Student: How does a nanobody grip a surface where greasy side chains sit among charged ones? The site on this CopY-family transcriptional repressor from Catenulispora mixes valine, leucine and methionine with lysines and acids.

The target: MATGRRPSGALEQEVLATLWAAGRPLTPATVQEQVGGDLAYTTVKTILDRLHEKKMLTRVREGKAYAYTPVVEQADLAAEAMRAALEGSIDRPAVLSKFLGEISPDDAAVIRELLGDSP

The starting nanobody: DVQLVESGGGLVQAGGSLGLSCAASGTTLRLKPMGWYRQAPGKQREMVATSRSSGSTNYADSAKGRFTISRDNAKNTVYLQMNSLKPEDTAVYYCNYLHLRGLEGYEEYWGQGTQVTVSS

A model of the two together, with the target as the first chain:
Amino acid sequence: MATGRRPSGALEQEVLATLWAAGRPLTPATVQEQVGGDLAYTTVKTILDRLHEKKMLTRVREGKAYAYTPVVEQADLAAEAMRAALEGSIDRPAVLSKFLGEISPDDAAVIRELLGDSP
Amino acid sequence: DVQLVESGGGLVQAGGSLGLSCAASGTTLRLKPMGWYRQAPGKQREMVATSRSSGSTNYADSAKGRFTISRDNAKNTVYLQMNSLKPEDTAVYYCNYLHLRGLEGYEEYWGQGTQVTVSS
């Protein structure tokens, strides 16, 4: 790819998205092919090994290479980001009020169901 | 001040069954990756069963078909049901969970373990 530099962490997120979309273990070669952008094999392998060291992936031997599977799910990262935003707030009730005032009726129904196991 | 407390270990005859519990305090186990591991004397700690945040499970070959991991979010507890026990299952059993810190990855939290002894 002839484009500019990726932001910090952006390539890790693209690798994770590739792994989530696959639904099966992937080798560094297959991840390289699917992410694209003229990435070197060693760059992809380094990212996969780093994510594995962070315990966000598991791996199994597949021939001469490892195949990687995510432990972390997309919803986990999204929910963690939402919790972090709320925890960093001075006025949590105000943040929640604004959030709930903007959500769709479908999402509101999901929230009610999840909270309602003790109505 | 997170704590994991395993219980349910003990002495059982080969062919028997045993249910382990791991109760958490200071954190919510809902939506966290969790697992059961074991360590026999003189051996390395090995995975027995894991559960992803979505609820999907993975088992060691030695446990498949005999052991079942489950969780009860209302009790903030994870379980390991062990059936058809063998002397080779004798070990200290540990539960763990993983706490996600964004792209910094997972922090591991471990219990102190519960002894399971299977007599022949």

Tutor: It has to cover nonpolar patches without stranding charges away from water. Every structure and binding effect here is a model's prediction, not an experimental finding. Numbering runs sequentially along each chain, with no antibody scheme. We compare each mutant with the template, the best design so far.

Student: The binder's Pro33, in CDR1, rests against the target's Val71. What is the impact of P33N?

Tutor: Predicted binding strength decreases, and no reliable pose emerges. Asparagine is polar and more flexible, so it may suit valine poorly or loosen the loop.

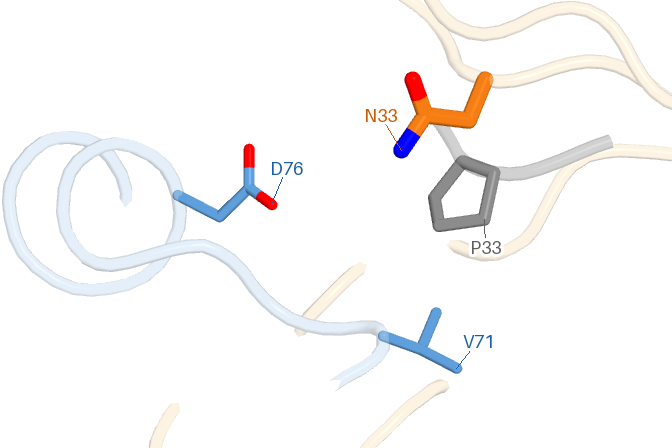
P33N near the target's Val71 and Asp76, with the old side chain gray, the new one orange and target residues blue. In every panel, a dashed line is a polar contact in that particular model; the text counts only contacts that most of the models share.

Student: Should R52V/L103Y bind worse than the template? In CDR2, Arg52 hydrogen-bonds to the backbone of the target's Pro70. In CDR3, Leu103 lies against the target's Gln13 and Leu77, with a backbone bond to its Lys54.

Tutor: No, it should bind about the same, so the template stays. Val52 trades the hydrogen bond for contact with Val71, while Tyr103 keeps leucine's partners. The new packing may offset the lost bond.

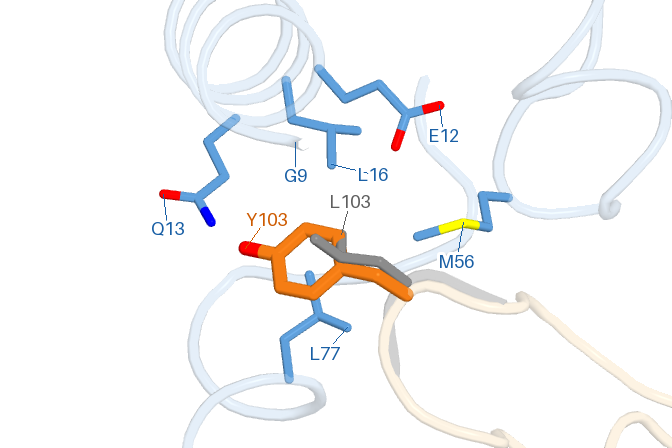
L103Y with the target's Gln13, Met56 and Leu77.

Student: How would you classify P33I/L98V? Pro33 meets Val71, and the binder's Leu98, in CDR3, grazes the target's Lys55 and Val71.

Tutor: Predicted binding is greatly decreased, with no convincing pose. Polar and greasy replacements for Pro33 have both fared badly, suggesting its ring shape matters, though Val98 could share the blame.

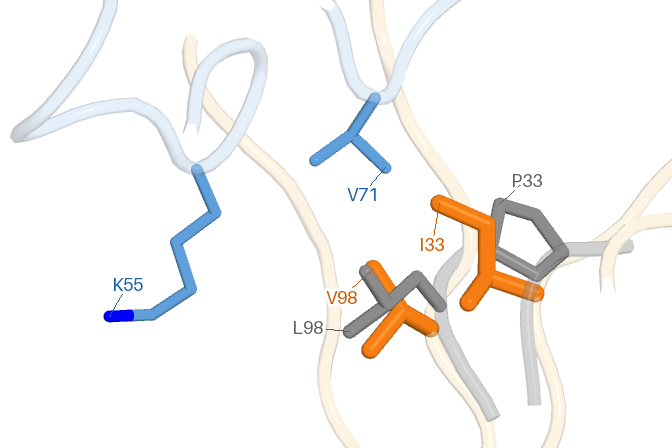
P33I/L98V laid onto the template's pose, beside the target's Lys55 and Val71.

Student: After R52I/Y106Q, does binding go down? Arg52 bonds to Pro70. The binder's Tyr106, in CDR3, covers the target's Lys55, Met56, Val71 and Val72, and bonds backbone to backbone with Lys54.

Tutor: Yes, it is predicted to go down, and the pose is uncertain. Since the similar Val52 was tolerated in another pair, I suspect the missing aromatic ring.

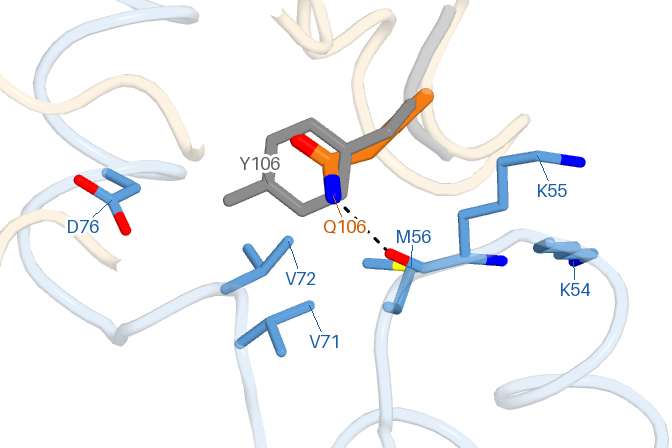
Y106Q amid the target's Lys55, Met56, Val71 and Val72.

Student: Is S54K/E108Q a gain-of-binding mutant? The binder's Ser54, in CDR2, hydrogen-bonds to the target's Glu73, and its Glu108, in CDR3, leans on Lys55.

Tutor: No, it is expected to lose binding. Lys54 of the binder touches Glu73 without serine's bond, and Gln108 still meets Lys55. The binder's Ser53 loses its bond to the target's Asp76, while Leu103 reaches the target's Gly9. Short hydroxyls may fit these acids better than a long cation, though removing the charge beside Lys55 could also cost something.

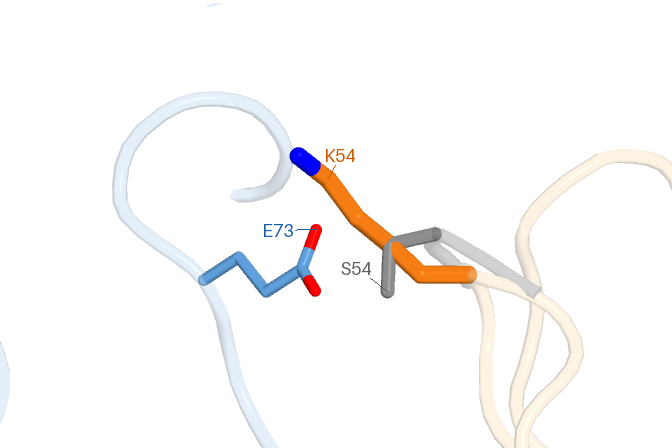
S54K beside the target's Glu73.

Student: What is L98W/Y106W likely to do? Leu98 skims Lys55 and Val71, and Tyr106 lies over that same patch.

Tutor: Likely diminish binding sharply, and no dependable pose is found. Two bulky indoles may overcrowd the patch.

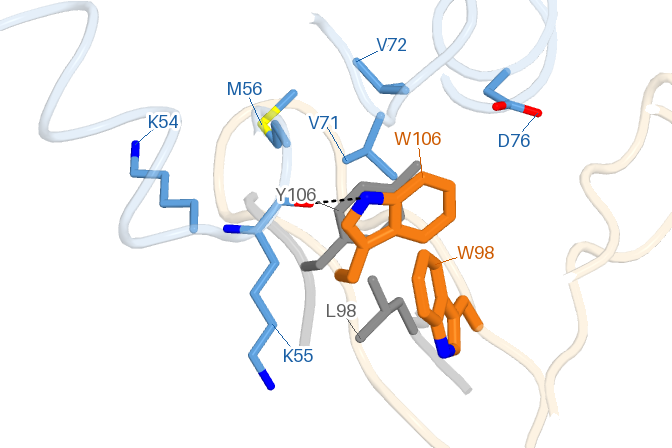
L98W/Y106W with the target's Lys55, Met56, Val71 and Val72.

Student: Ser53, in CDR2, hydrogen-bonds to Glu73 and Asp76, while Tyr106 covers Met56 and the valines. What is the impact of S53G/Y106F?

Tutor: Computed binding strength decreases greatly, leaving the pose unresolved. Each mutation removes a hydroxyl, which may deprive the target's acids of partners, but we cannot separate their effects.

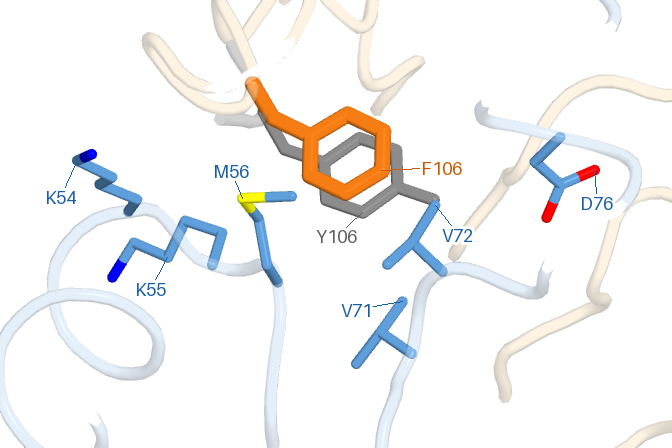
Y106F near the target's Met56, Val71, Val72 and Asp76.

Student: Should R52S/L100Y bind worse? Arg52 holds Pro70's backbone, and the binder's Leu100, in CDR3, nestles against the target's Val72, Asp76 and Leu77.

Tutor: Yes, worse than the template by prediction, with no trustworthy pose. Serine may offer neither arginine's reach nor valine's packing, and tyrosine may be too large for leucine's place.

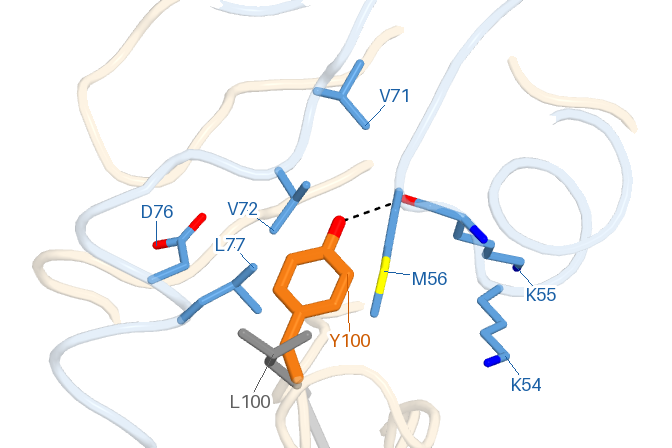
L100Y with the target's Val72, Asp76 and Leu77.

Student: The binder's Met34, in CDR1, has no lasting contact with the target. How would you classify M34V?

Tutor: Predicted binding is increased, and this becomes the template. Val34 also stays off the target, but Arg52 now lies against Glu73. Position 34 usually points into a nanobody's core, so valine may adjust the loops indirectly.

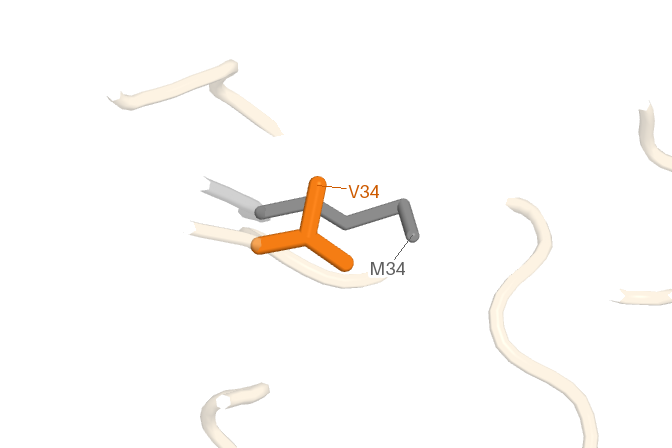
M34V, with no target residue close enough to draw.

Student: After S56D/L103N, does binding go down? The binder's Ser56, in CDR2, makes no stable contact. Leu103 touches Gly9, Gln13 and Leu77, and its backbone bonds to the target's Lys54.

Tutor: No, it is predicted to go up, so both mutations join the template. Asp56 makes no stable contact either, and Asn103 keeps only the backbone bond. Leu100 leaves Val72, but Arg52 gains Val71, Tyr106 hydrogen-bonds to Asp76, and the backbone of the binder's Gly102 bonds to the target's Glu80. Perhaps CDR3 settles differently, though neither mutation can take sole credit.

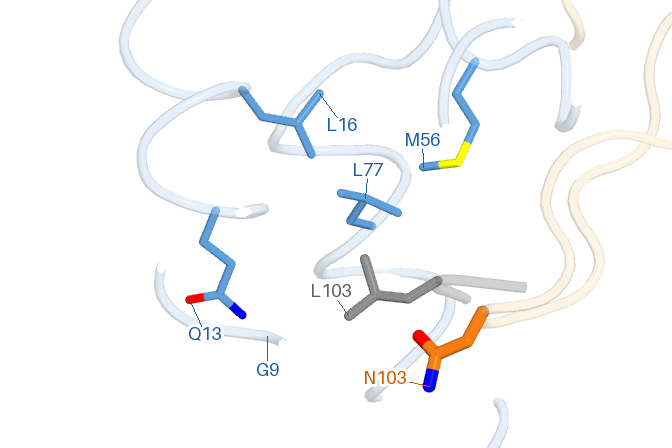
L103N with the target's Gly9, Gln13 and Leu77.

Student: Is L31G/E107Q a gain-of-binding mutant? Neither the binder's Leu31, in CDR1, nor its Glu107, in CDR3, consistently touches the target.

Tutor: Yes, it is expected to gain binding, and both are carried forward. Gly31 brushes Asp76, Gln107 stays clear, and Ser53 picks up its bond to Glu73 again. Asp56 now sits near Glu73, an unfavorable meeting of like charges. The contacts don't fully explain the gain.

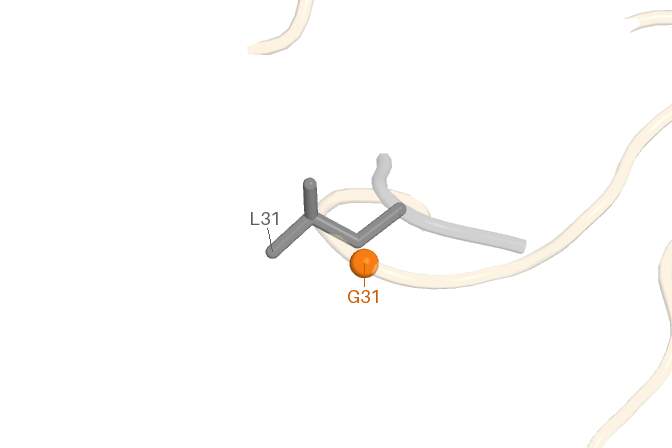
L31G, with no target residue near enough to show.

Student: What is R52G/Y106P likely to do? Arg52 now bonds to Pro70, touches Val71 and forms a salt bridge with Glu73. Tyr106 covers its patch and bonds to Lys54 and Asp76.

Tutor: Likely diminish binding severely, with no credible pose. Glycine removes all of arginine's side-chain contacts, while proline lacks both the aromatic ring and a backbone NH to donate.

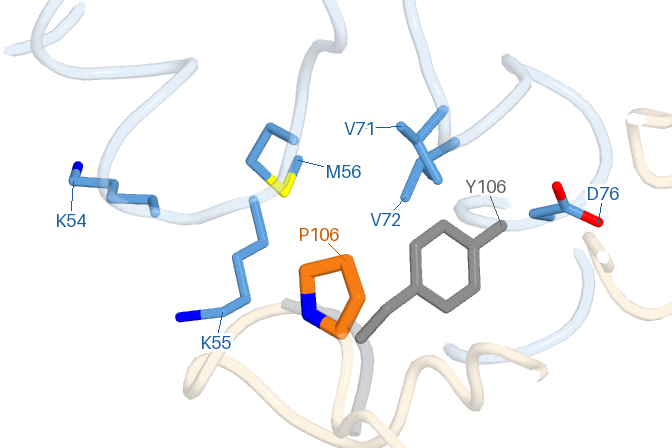
Y106P among the target's Lys54, Met56, Val71 and Asp76.

Student: The binder's Gly105, in CDR3, lightly touches the target's Lys54 and Met56. What is the impact of G105P?

Tutor: Predicted binding strength decreases greatly, and the pose shifts. Pro105 presses on Lys54. The binder's Tyr37 and Met47 reach the target's Thr58, and Arg52 bonds to its Thr69. But Arg52 loses Val71 and the salt bridge, and Leu100 loses Leu77. The loop probably needs a backbone shape that glycine allows and proline forbids.

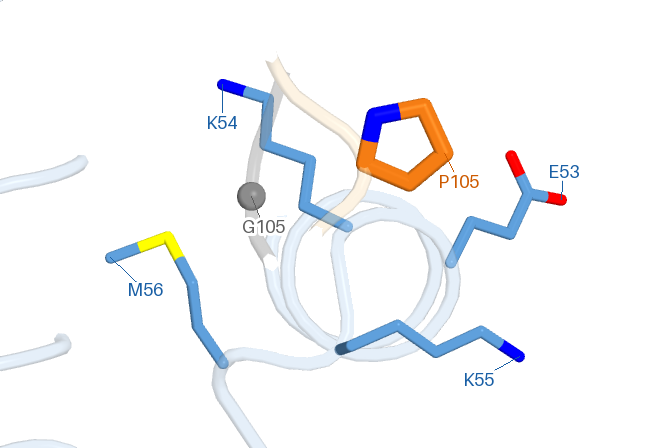
G105P beside the target's Lys54, Lys55 and Met56.

Student: Should R52Y/R101Y bind worse? Arg52 engages Pro70, Val71 and Glu73, whereas the binder's Arg101, in CDR3, only grazes Glu80.

Tutor: Yes, far worse than the template in the prediction, and no clear pose forms. Tyrosine cannot make the salt bridge, and two positive charges vanish near acids, either of which might matter.

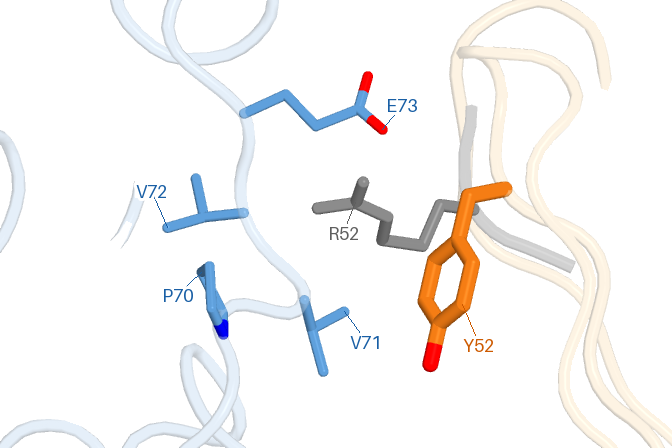
R52Y laid onto the template's pose, near the target's Pro70, Val71 and Glu73.

Student: How would you classify L100R/E108Y? Leu100 sits against Asp76, Leu77 and Glu80, and Glu108 against Lys55.

Tutor: Modelled binding is greatly decreased, without a settled pose. Despite the nearby acids, this spot may need a compact nonpolar group against Leu77. Losing the acid beside Lys55 could also contribute.

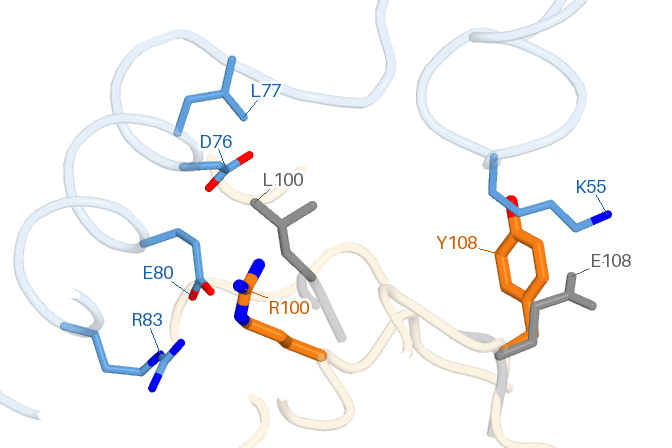
L100R/E108Y laid onto the template's pose, with the target's Lys55, Asp76, Leu77 and Glu80.

Student: After R101K/Y106A, does binding go down? Arg101 brushes Glu80, and Tyr106 spans Lys54 to Met56, both valines and Asp76.

Tutor: Yes, it is predicted to go down steeply. Lys101 still brushes Glu80. Ala106 keeps the backbone bond and Lys55 but loses Met56, both valines and Asp76. Leu98 leans onto Val71, and Arg52's salt bridge breaks. Losing tyrosine's side chain is the likelier cause.

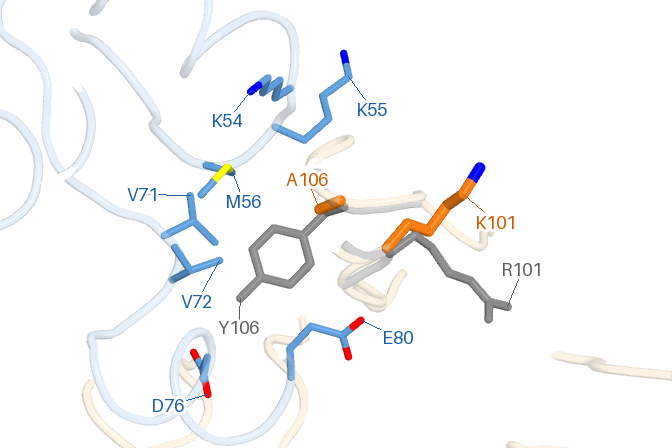
R101K/Y106A with the target's Met56, Val71, Val72, Asp76 and Glu80.

Student: Is R101Q/E104D a gain-of-binding mutant? Arg101 skims Glu80, and the binder's Glu104, also in CDR3, skims the target's Lys54.

Tutor: No, the predicted effect is neutral, so the template stays. Both replacements keep those faint contacts, suggesting that these side chains contribute little.

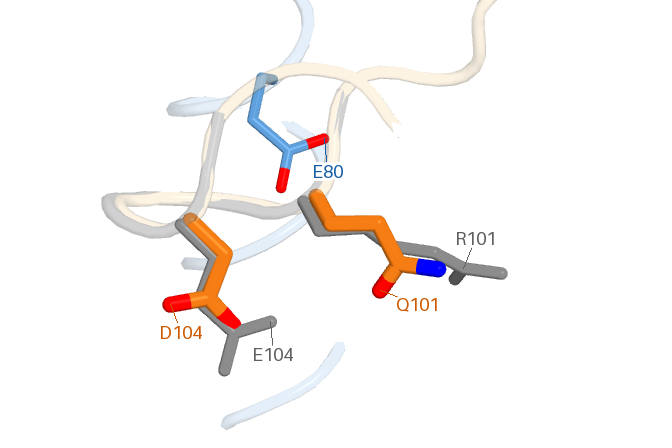
R101Q/E104D near the target's Glu80.

Student: Which design comes out best overall?

Tutor: The one with L31G/M34V/S56D/L103N/E107Q. It is predicted to bind far better than the start, with moderate confidence in the interface.

Its sequence: DVQLVESGGGLVQAGGSLGLSCAASGTTLRGKPVGWYRQAPGKQREMVATSRSSGDTNYADSAKGRFTISRDNAKNTVYLQMNSLKPEDTAVYYCNYLHLRGNEGYQEYWGQGTQVTVSS

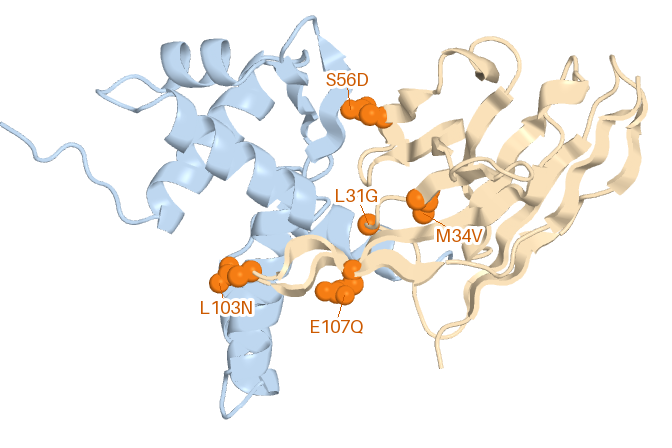
The whole final complex, with the target pale blue, the binder pale orange and side chains that differ from the start as orange spheres.

Student: So what does this target want from a binder?

Tutor: The predictions favor Tyr106, with its ring over the target's Met56, Val71 and Val72 and its hydroxyl at Asp76. They favor a compact, nonpolar Leu100 against Leu77, and Pro33 against Val71. The target's Glu73 and Asp76 suit small hydrogen-bond donors at binder positions 53 and 54. Arg52 adds a salt bridge, although valine was tolerated there earlier, and Glu108 offers an acid beside Lys55.

CDR3 also binds through its backbone, to the target's Lys54 and Glu80, while positions 101, 103 and 104 accept some variety. The gains came from mutants whose new side chains hardly touch the target, probably by helping existing contacts settle.

Most mutations came in pairs, so individual blame is tentative. Still, the predictions argue against replacing Tyr106 or Pro33, putting bulk or charge at 100, stripping the CDR2 hydroxyls, or stiffening Gly105 with proline.